Nanobody replacements against a methyltransferase small domain

The target was a methyltransferase small domain-containing protein from Bacilli: MNENIFEDMAKRYDTPERIKLANIISKEVSTQLADSQEKTMIDYGSGTGLISVQLAHEVSELIMVDSSNEMLKIVDEKIKQSKLENTRTLLADFIQEVPEIKADIVMM

The starting nanobody, numbered sequentially along its chain like the target, was: QVQLQESGGGLVQAGGSLRLSCAASGSTSGIDIMGWYRQAPGKEREQVAGILGRHFAIYADSVKGRFTISRDNDTVYLQMNSLKPEDTAVYYCAAAINSRTFKEEDYDYWGQGTQVTVSS

Here is the predicted structure of the unmutated complex.
């Protein structure tokens, strides 16, 4: 079952320690995103999206970029479960073959 | 199924401008990426520009700074400024459903093309 597979994969990467750190970082970044509702954001090296998924509502549109298709499948499931309509994923190896993507806010 | 209809092509002198439009119709939910390709006679089809979602755009180096892709719902546009004879080609609209790449093989639907001719 696809949902169980993604939950098992997420448990490998989203350890309790990583989740706690991500929540701390997300709170701090959120204070810096005041008045960003009309801005676009790109997250390079998003991993499983622990930080930027929590920030999606602070911006107009979010793209999460990673070189791992496995990571982005986890992110896609989080996007679906949270019903985020302003958030998309992009596989990084394609970015290195095409021109630069512009965004108002860049997270690394 | 999705149908793509291009418009706005034509003949223009070098240095001029054209704006291409492409309207998607049919079962358009889930179109994440739209883009423009072009093919000159005797050459392989090449990417011109692509857009993910509403705002995230990429461009071929040969058109960067001169062309702008934009999207309004299921319609994608290509504003073409400072046109050169080398831009002469048939321009194709393309769309991808649930894609996470701008790779040509990942586009699911293609328009029939519109001719752009730039005279010197």
């Amino acid at each position: 079952m696809n949902e169980n597979i993604f939950e098992d994969m997420a448990k490998r990467y989203d350890t309790p320690e990583r989740i706690k750190l991500a929540n701390i970082i997300s709170k701090e970044v959120s204070t810096q995103l005041a008045d960003s509702q009309e801005k676009t954001m790109i997250d390079y090296g998003s991993g499983t999206g622990l930080i930027s998924v929590q920030l999606a509502h602070e911006v107009s549109e979010l793209i999460m970029v990673d070189s791992s298709n496995e990571m982005l499948k986890i992110v896609d499931e989080k996007i679906k479960q949270s019903k985020l309509e302003n958030t998309r994923t992009l596989l990084a190896d394609f970015i290195q073959e095409v021109p630069e993507i512009k965004a108002d806010i860049v997270m690394m | 199924q999705v149908q793509l209809q291009e418009s706005g092509g034509g003949l223009v002198q070098a240095g001029g401008s054209l704006r291409l439009s492409c309207a998607a119709s049919g079962s358009t939910s889930g179109i994440d990426i739209m883009g423009w390709y072009r093919q000159a006679p005797g050459k392989e089809r090449e990417q011109v520009a692509g857009i993910l979602g509403r705002h995230f755009a990429i461009y071929a180096d040969s058109v960067k700074g001169r062309f702008t892709i934009s999207r309004d719902n299921d319609t994608v546009y290509l504003q073409m400024n400072s046109l050169k004879p080398e831009d002469t080609a048939v321009y194709y609209c393309a769309a991808a459903i649930n894609s996470r790449t701008f790779k040509e093989e990942d586009y699911d639907y293609w328009g029939q093309g519109t001719q752009v001719t730039v005279s010197s």

Every structure and binding outcome here came from computational prediction, not from measurement.

1. We began with D32S, L52I and G53Q, which basically pushed predicted binding downward. In the starting design, binder D32 in CDR1 formed a salt bridge with target R88. In CDR2, L52 lay against target I63, R88 and L90, while G53 grazed target E61 and R88. The variant had no reliable placement, so we could not follow these contacts, and the start remained our baseline.

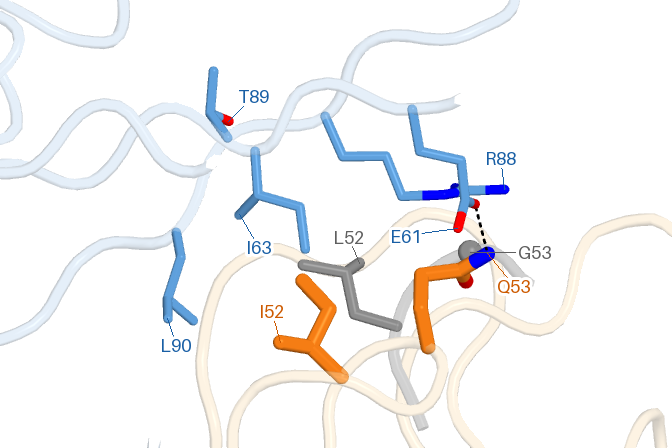
L52I and G53Q near target E61, I63, R88 and L90, with old side chains in gray, new ones in orange and target residues in blue. Throughout, dashed lines are the polar contacts of just the one model drawn; the text goes by what most predictions agree on, which may be fewer bonds.

2. Next came L52I with D108N, flagged for a possible large affinity gain. Binder I52 kept target I63 and R88 but let go of L90, and position 108 in CDR3 had no lasting contact before or after. Binder R100, also in CDR3, traded a hydrogen bond to the target L72 backbone for one to target N69. Branched isoleucine may have suited the strand surface, but neither replacement was tested alone. Both entered the baseline.

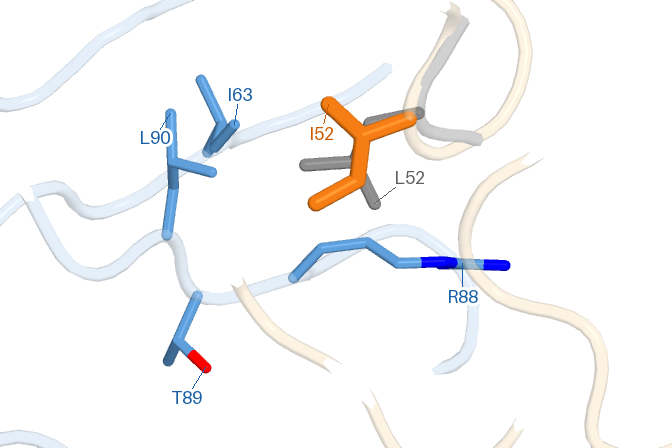
L52I beside target I63, R88, T89 and L90.

3. We computed F56L and I97L against that baseline, and the outcome was strongly negative for binding. Binder F56 in CDR2 had spanned target T40, M41, E61, L62, I63 and I101. Leucine kept I63 and I101 but otherwise turned to I42, L90 and P99. Binder H55 lost a hydrogen bond to target E61, and binder I58 left target I101, suggesting that the ring had helped position its neighbors. Binder position 97 made no steady contact either way. We kept neither replacement.

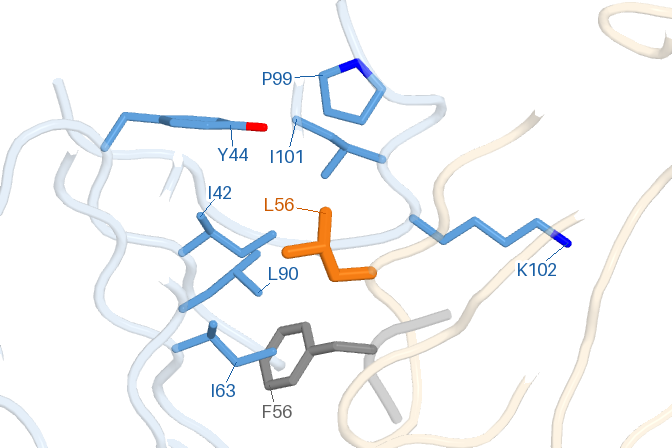
F56L among target I42, I63, L90, P99 and I101.

4. D32S, G53Q and I97L together sent predicted binding sharply downward. Serine could not preserve the salt bridge to target R88, and glutamine added bulk where glycine had sat near target E61. Either might have mattered, but the model found no dependable arrangement to inspect. The baseline stood.

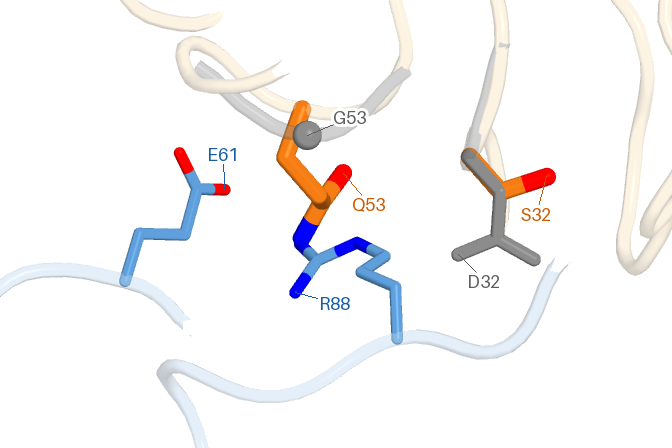
G53Q and D32S near target E61 and R88, with the variant laid onto the baseline pose.

5. For G53Q, F56L and E105S, the flag was a possible large affinity loss. This step retained binder D32 but changed two CDR2 residues facing the target strands, plus a CDR3 glutamate with no regular partner. The complex was too uncertain to show what the new side chains did, and we dropped the set.

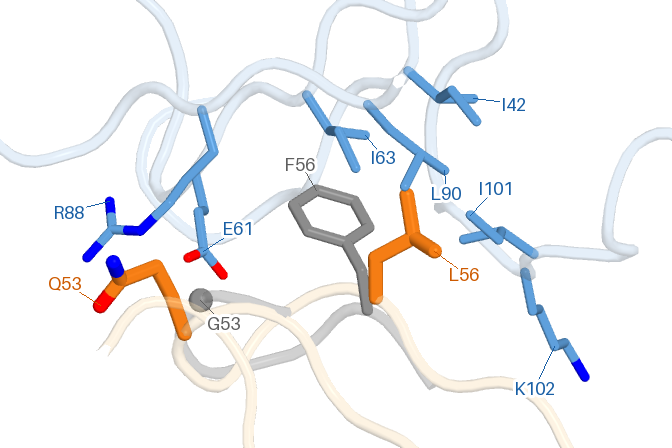
F56L and G53Q near target I42, E61, I63 and R88, with the variant laid onto the baseline pose.

6. With G30S, M34Y and A57T, computed binding came out far below the baseline. Binder positions 30 and 34 in CDR1 had no persistent target contact in either form. Position 57 in CDR2 only brushed target E100, I101 and K102, as alanine or threonine. The contacts did not explain the loss, and nothing was carried forward.

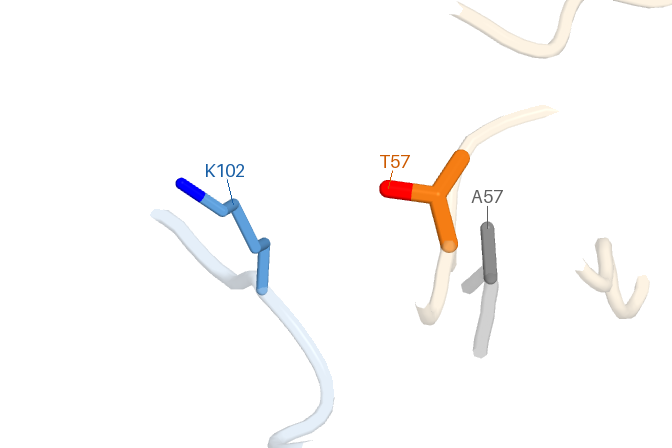
A57T next to target K102.

7. G30S, A57T and I58T basically drove predicted binding far down. Binder S30 again found no stable partner, while T57 gained a backbone hydrogen bond with target K102. Binder I58 had rested on target I101, whereas threonine bonded to the target E100 backbone. Binder H55 also lost a hydrogen bond to target E61. The new polar contacts apparently did not repay what was given up, so we kept the baseline.

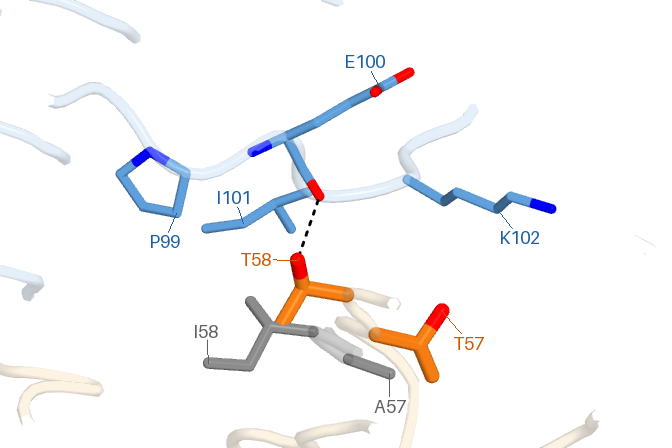
I58T and A57T along target P99, E100, I101 and K102.

8. H55K, R100W and T101Y drew a flag for a possible steep drop in affinity. Binder H55 had touched target T40 and hydrogen-bonded to E61. Binder R100 had made a salt bridge with target D76, bonded to N69, T89 and the L91 backbone, and leaned on L72 and L91. Binder T101 had also met target L91. Tryptophan could not supply that salt bridge, a plausible cost, though the variant could not be placed with confidence. We discarded it.

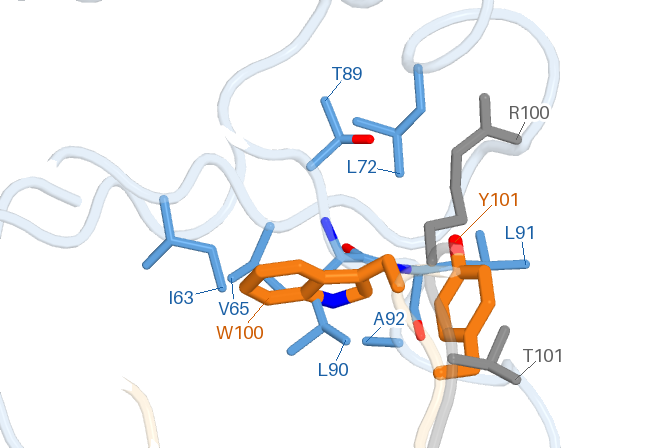
R100W and T101Y near target L72, T89, L90 and L91, with the variant laid onto the baseline pose.

9. We compared D32Q, G53D and T101I with the baseline, and the computed outcome was heavily negative. The set removed the charge pairing with target R88, introduced an acid near target E61, and enlarged the residue against target L91. Repulsion between the acids was conceivable, but no trustworthy structure emerged to support it. The baseline held.

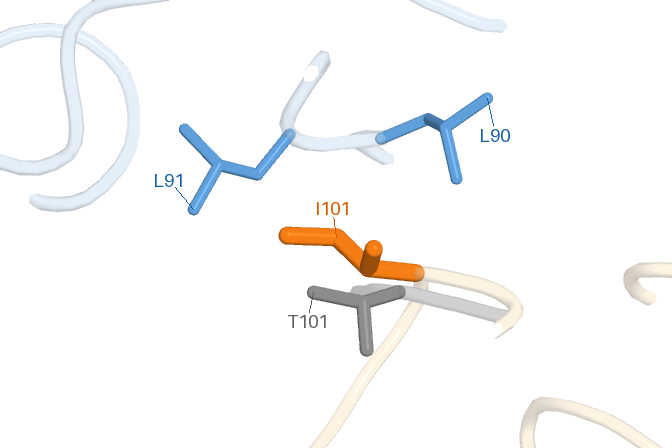
T101I near target L90 and L91, with the variant laid onto the baseline pose.

10. The pair G53Q and F56L pushed predicted binding a long way down. The binder shifted, with L56 meeting target I42, L90, F94 and P99, while Q53 still only skimmed target E61 and R88. Binder H55 and A57 gained backbone bonds with target K102 and E100, respectively. However, binder R54 and H55 lost their backbone bonds to target E61, and I52 left target R88. The glutamine seemed to offer little in return, and we did not keep the pair.

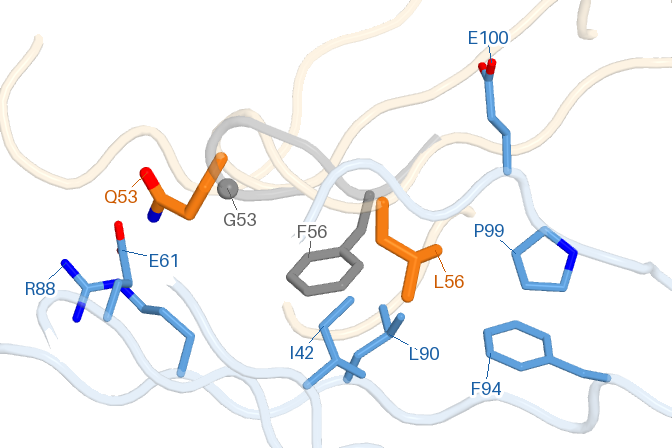
F56L and G53Q with target I42, E61, R88, L90 and F94, with the old binder laid onto the new pose.

11. The flag on D32S with G53Q was a possible major affinity loss. This was step 4 without I97L, so that replacement was not needed for the decline. The salt bridge to target R88 was again unavailable, and the model settled on no convincing pose. The baseline was unchanged.

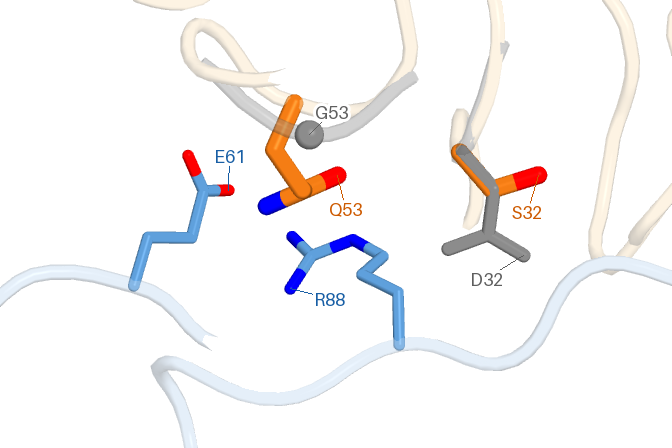
G53Q and D32S beside target E61 and R88, with the variant laid onto the baseline pose.

12. We computed D32S, G53Q and F56L against the baseline, and the outcome was positive for binding. In a shifted pose, binder S32 rested against target R88 in place of the salt bridge. Q53 now hydrogen-bonded to target E61 and lay along E61, I63 and R88. L56 nestled among the hydrophobic target residues I42, L90, F94, P99 and I101. Binder I51 reached target K102, and H55 bonded to the target E61 backbone, although the earlier bonds from the R54 and H55 backbones to E61 were lost, as was I52's contact with R88.

Steps 10 and 11 had each contained two of these replacements, so the gain appeared to depend on the combination. Perhaps leucine favored the shift and serine let glutamine settle between target E61 and R88. All three joined the baseline.

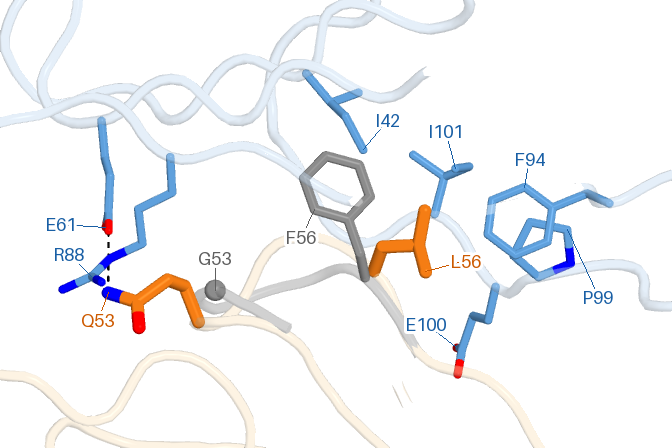
F56L and G53Q with target I42, E61, R88, F94 and I101, with the old binder laid onto the new pose.

13. S32Q and F102I basically pulled predicted binding far downward. The binder moved again: position 32 gave up target R88 for a faint touch on L90, and position 102 in CDR3 went from target L90 to F94. Binder Q53 switched its hydrogen bond from target E61 to R88, I52 left target I63 for F94, and L56 reached target V65. The longer side chain or the missing ring may have dislodged CDR2. We kept neither.

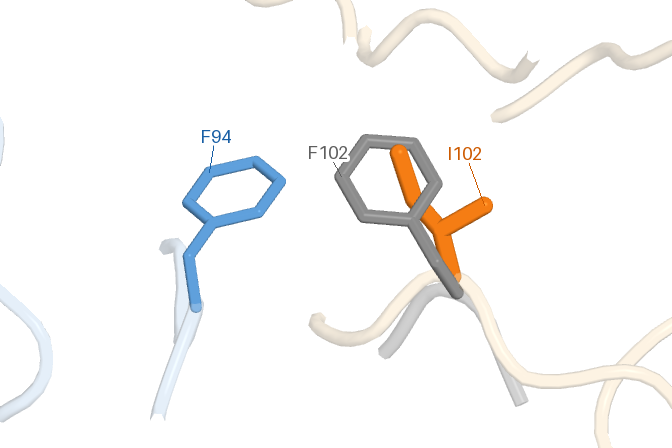
F102I beside target F94, with the old binder laid onto the new pose.

14. S29T, R54Y and R100Y were flagged for a possible large fall in affinity. Binder S29 had only grazed target R88, and R54 had been marginal near target T40, K102 and A103. As in step 8, an aromatic residue displaced the well-connected R100 and no credible pose resulted. Losing its salt bridge to target D76 was a reasonable suspect, though never isolated. The baseline stayed.

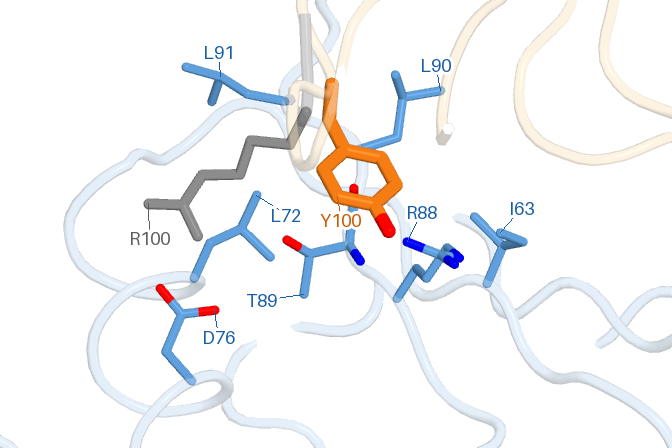
R100Y near target L72, D76, T89 and L91, with the variant laid onto the baseline pose.

15. For A57V with Y59F, the computed outcome was strongly negative relative to the baseline. In CDR2, binder A57 had shared a backbone bond with target E100 and touched K102, while Y59 lay against that same glutamate and hydrogen-bonded to it. Phenylalanine lacked the hydroxyl, and valine may have crowded the loop, but the variant's placement was too doubtful to tell. Both were dropped.

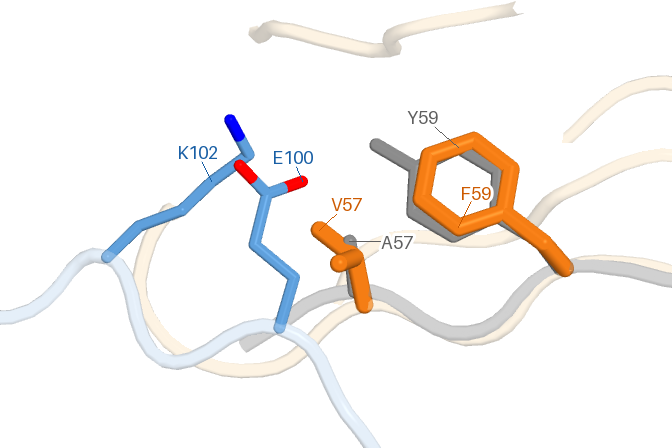
A57V and Y59F near target E100 and K102, with the variant laid onto the baseline pose.

16. S32R and R54L sent predicted binding steeply down. Arginine at binder position 32 put a long, positive side chain where serine had met target R88, which could have caused crowding or repulsion. Leucine removed a charge that had made only glancing contacts. Without a dependable structure we could not separate the two, and the baseline remained.

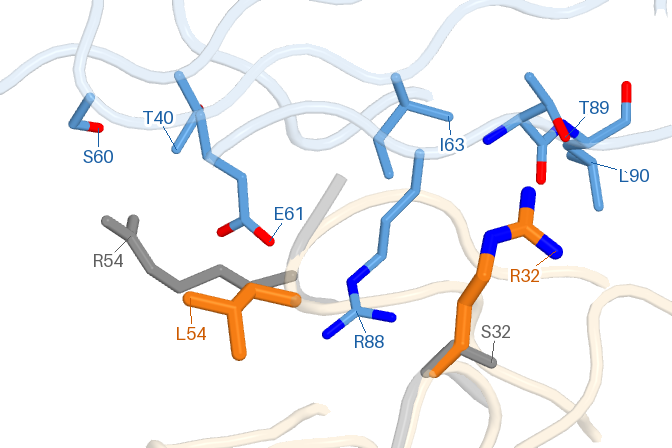
R54L and S32R near target T40, E61 and R88, with the variant laid onto the baseline pose.

17. The flag on S32D, L56F and T101S was a possible severe affinity loss. This restored the original residues at binder positions 32 and 56 while leaving Q53, and trimmed the threonine against target L91. No reliable pose was found. The result fitted the idea that Q53 needed its partners, although T101S may also have contributed. We set it aside.

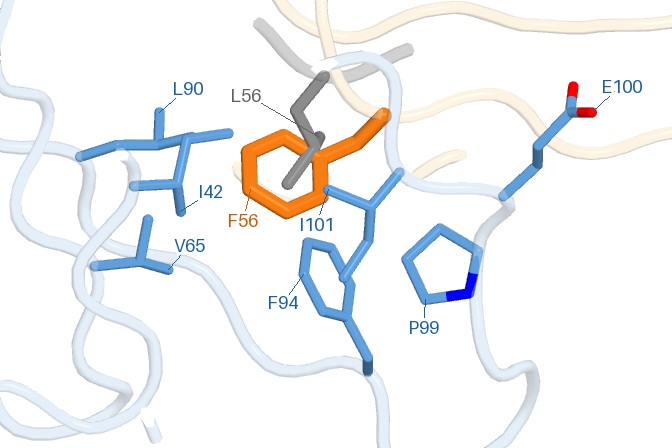
L56F among target I42, L90, F94, P99 and I101.

18. We computed Q53G, L56F and N108K against the baseline, and the outcome was negative for binding. Glycine gave up the hydrogen bond to target E61, and F56 returned to target T40, E61, L62 and I63 while keeping I101. The earlier arrangement reappeared, with the binder R54 and H55 backbones bonding to target E61. Binder S32 lost target R88, I51 lost K102, and I52 exchanged L90 for R88, while position 108 still had no steady partner. That arrangement seemed to leave serine with little to do, and we kept the baseline.

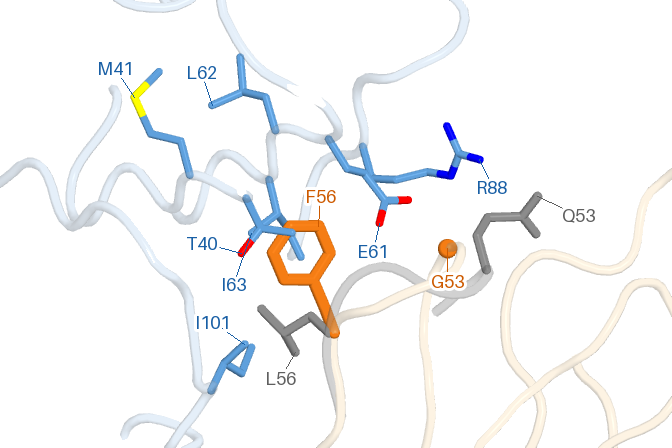
L56F and Q53G with target T40, E61, I63, R88 and I101, with the old binder laid onto the new pose.

The best design overall came from step 12 and carried D32S, L52I, G53Q, F56L and D108N. It was predicted to bind far better than the start, with a confidently modelled interface.

Its sequence was: QVQLQESGGGLVQAGGSLRLSCAASGSTSGISIMGWYRQAPGKEREQVAGIIQRHLAIYADSVKGRFTISRDNDTVYLQMNSLKPEDTAVYYCAAAINSRTFKEEDYNYWGQGTQVTVSS

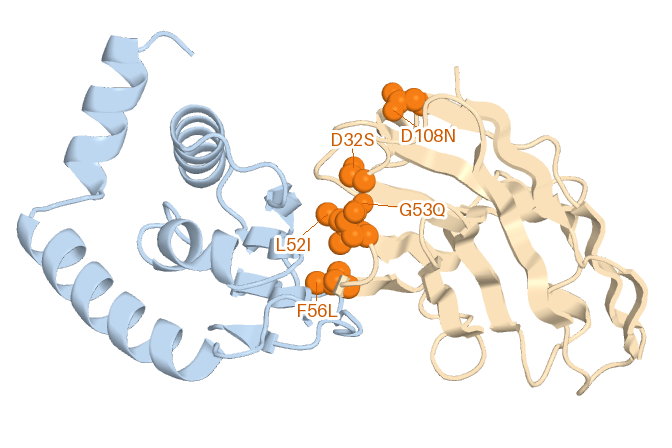
The whole final complex, with the target in pale blue, the binder in pale orange and side chains that differ from the start as orange spheres.

So what did this target want? In CDR2, the predictions favored aliphatic side chains on its hydrophobic surface: binder I52 against target I63 and L90, and L56 among target I42, L90, F94, P99 and I101. Beside them, they favored a neutral hydrogen-bonding Q53 at target E61 and a small CDR1 S32 at target R88. S32, Q53 and L56 were favored as a set.

The best model also kept binder H55 bonded to the target backbone at E61, K102 and A103, a small A57 and a hydroxyl-bearing Y59 at target E100, and a hydrophobic I58 against target E97 and P99. In CDR3, it kept a long, positive R100 reaching target D76, N69 and T89, with T101 against target L91 and an aromatic F102 against target L90.

The predictions disfavored partial versions of the S32, Q53 and L56 set, along with variants carrying long side chains at binder position 32, aromatics at 100 or branched residues at 57. Because replacements always came in groups, those warnings applied to the combinations tried and established no single residue as the cause.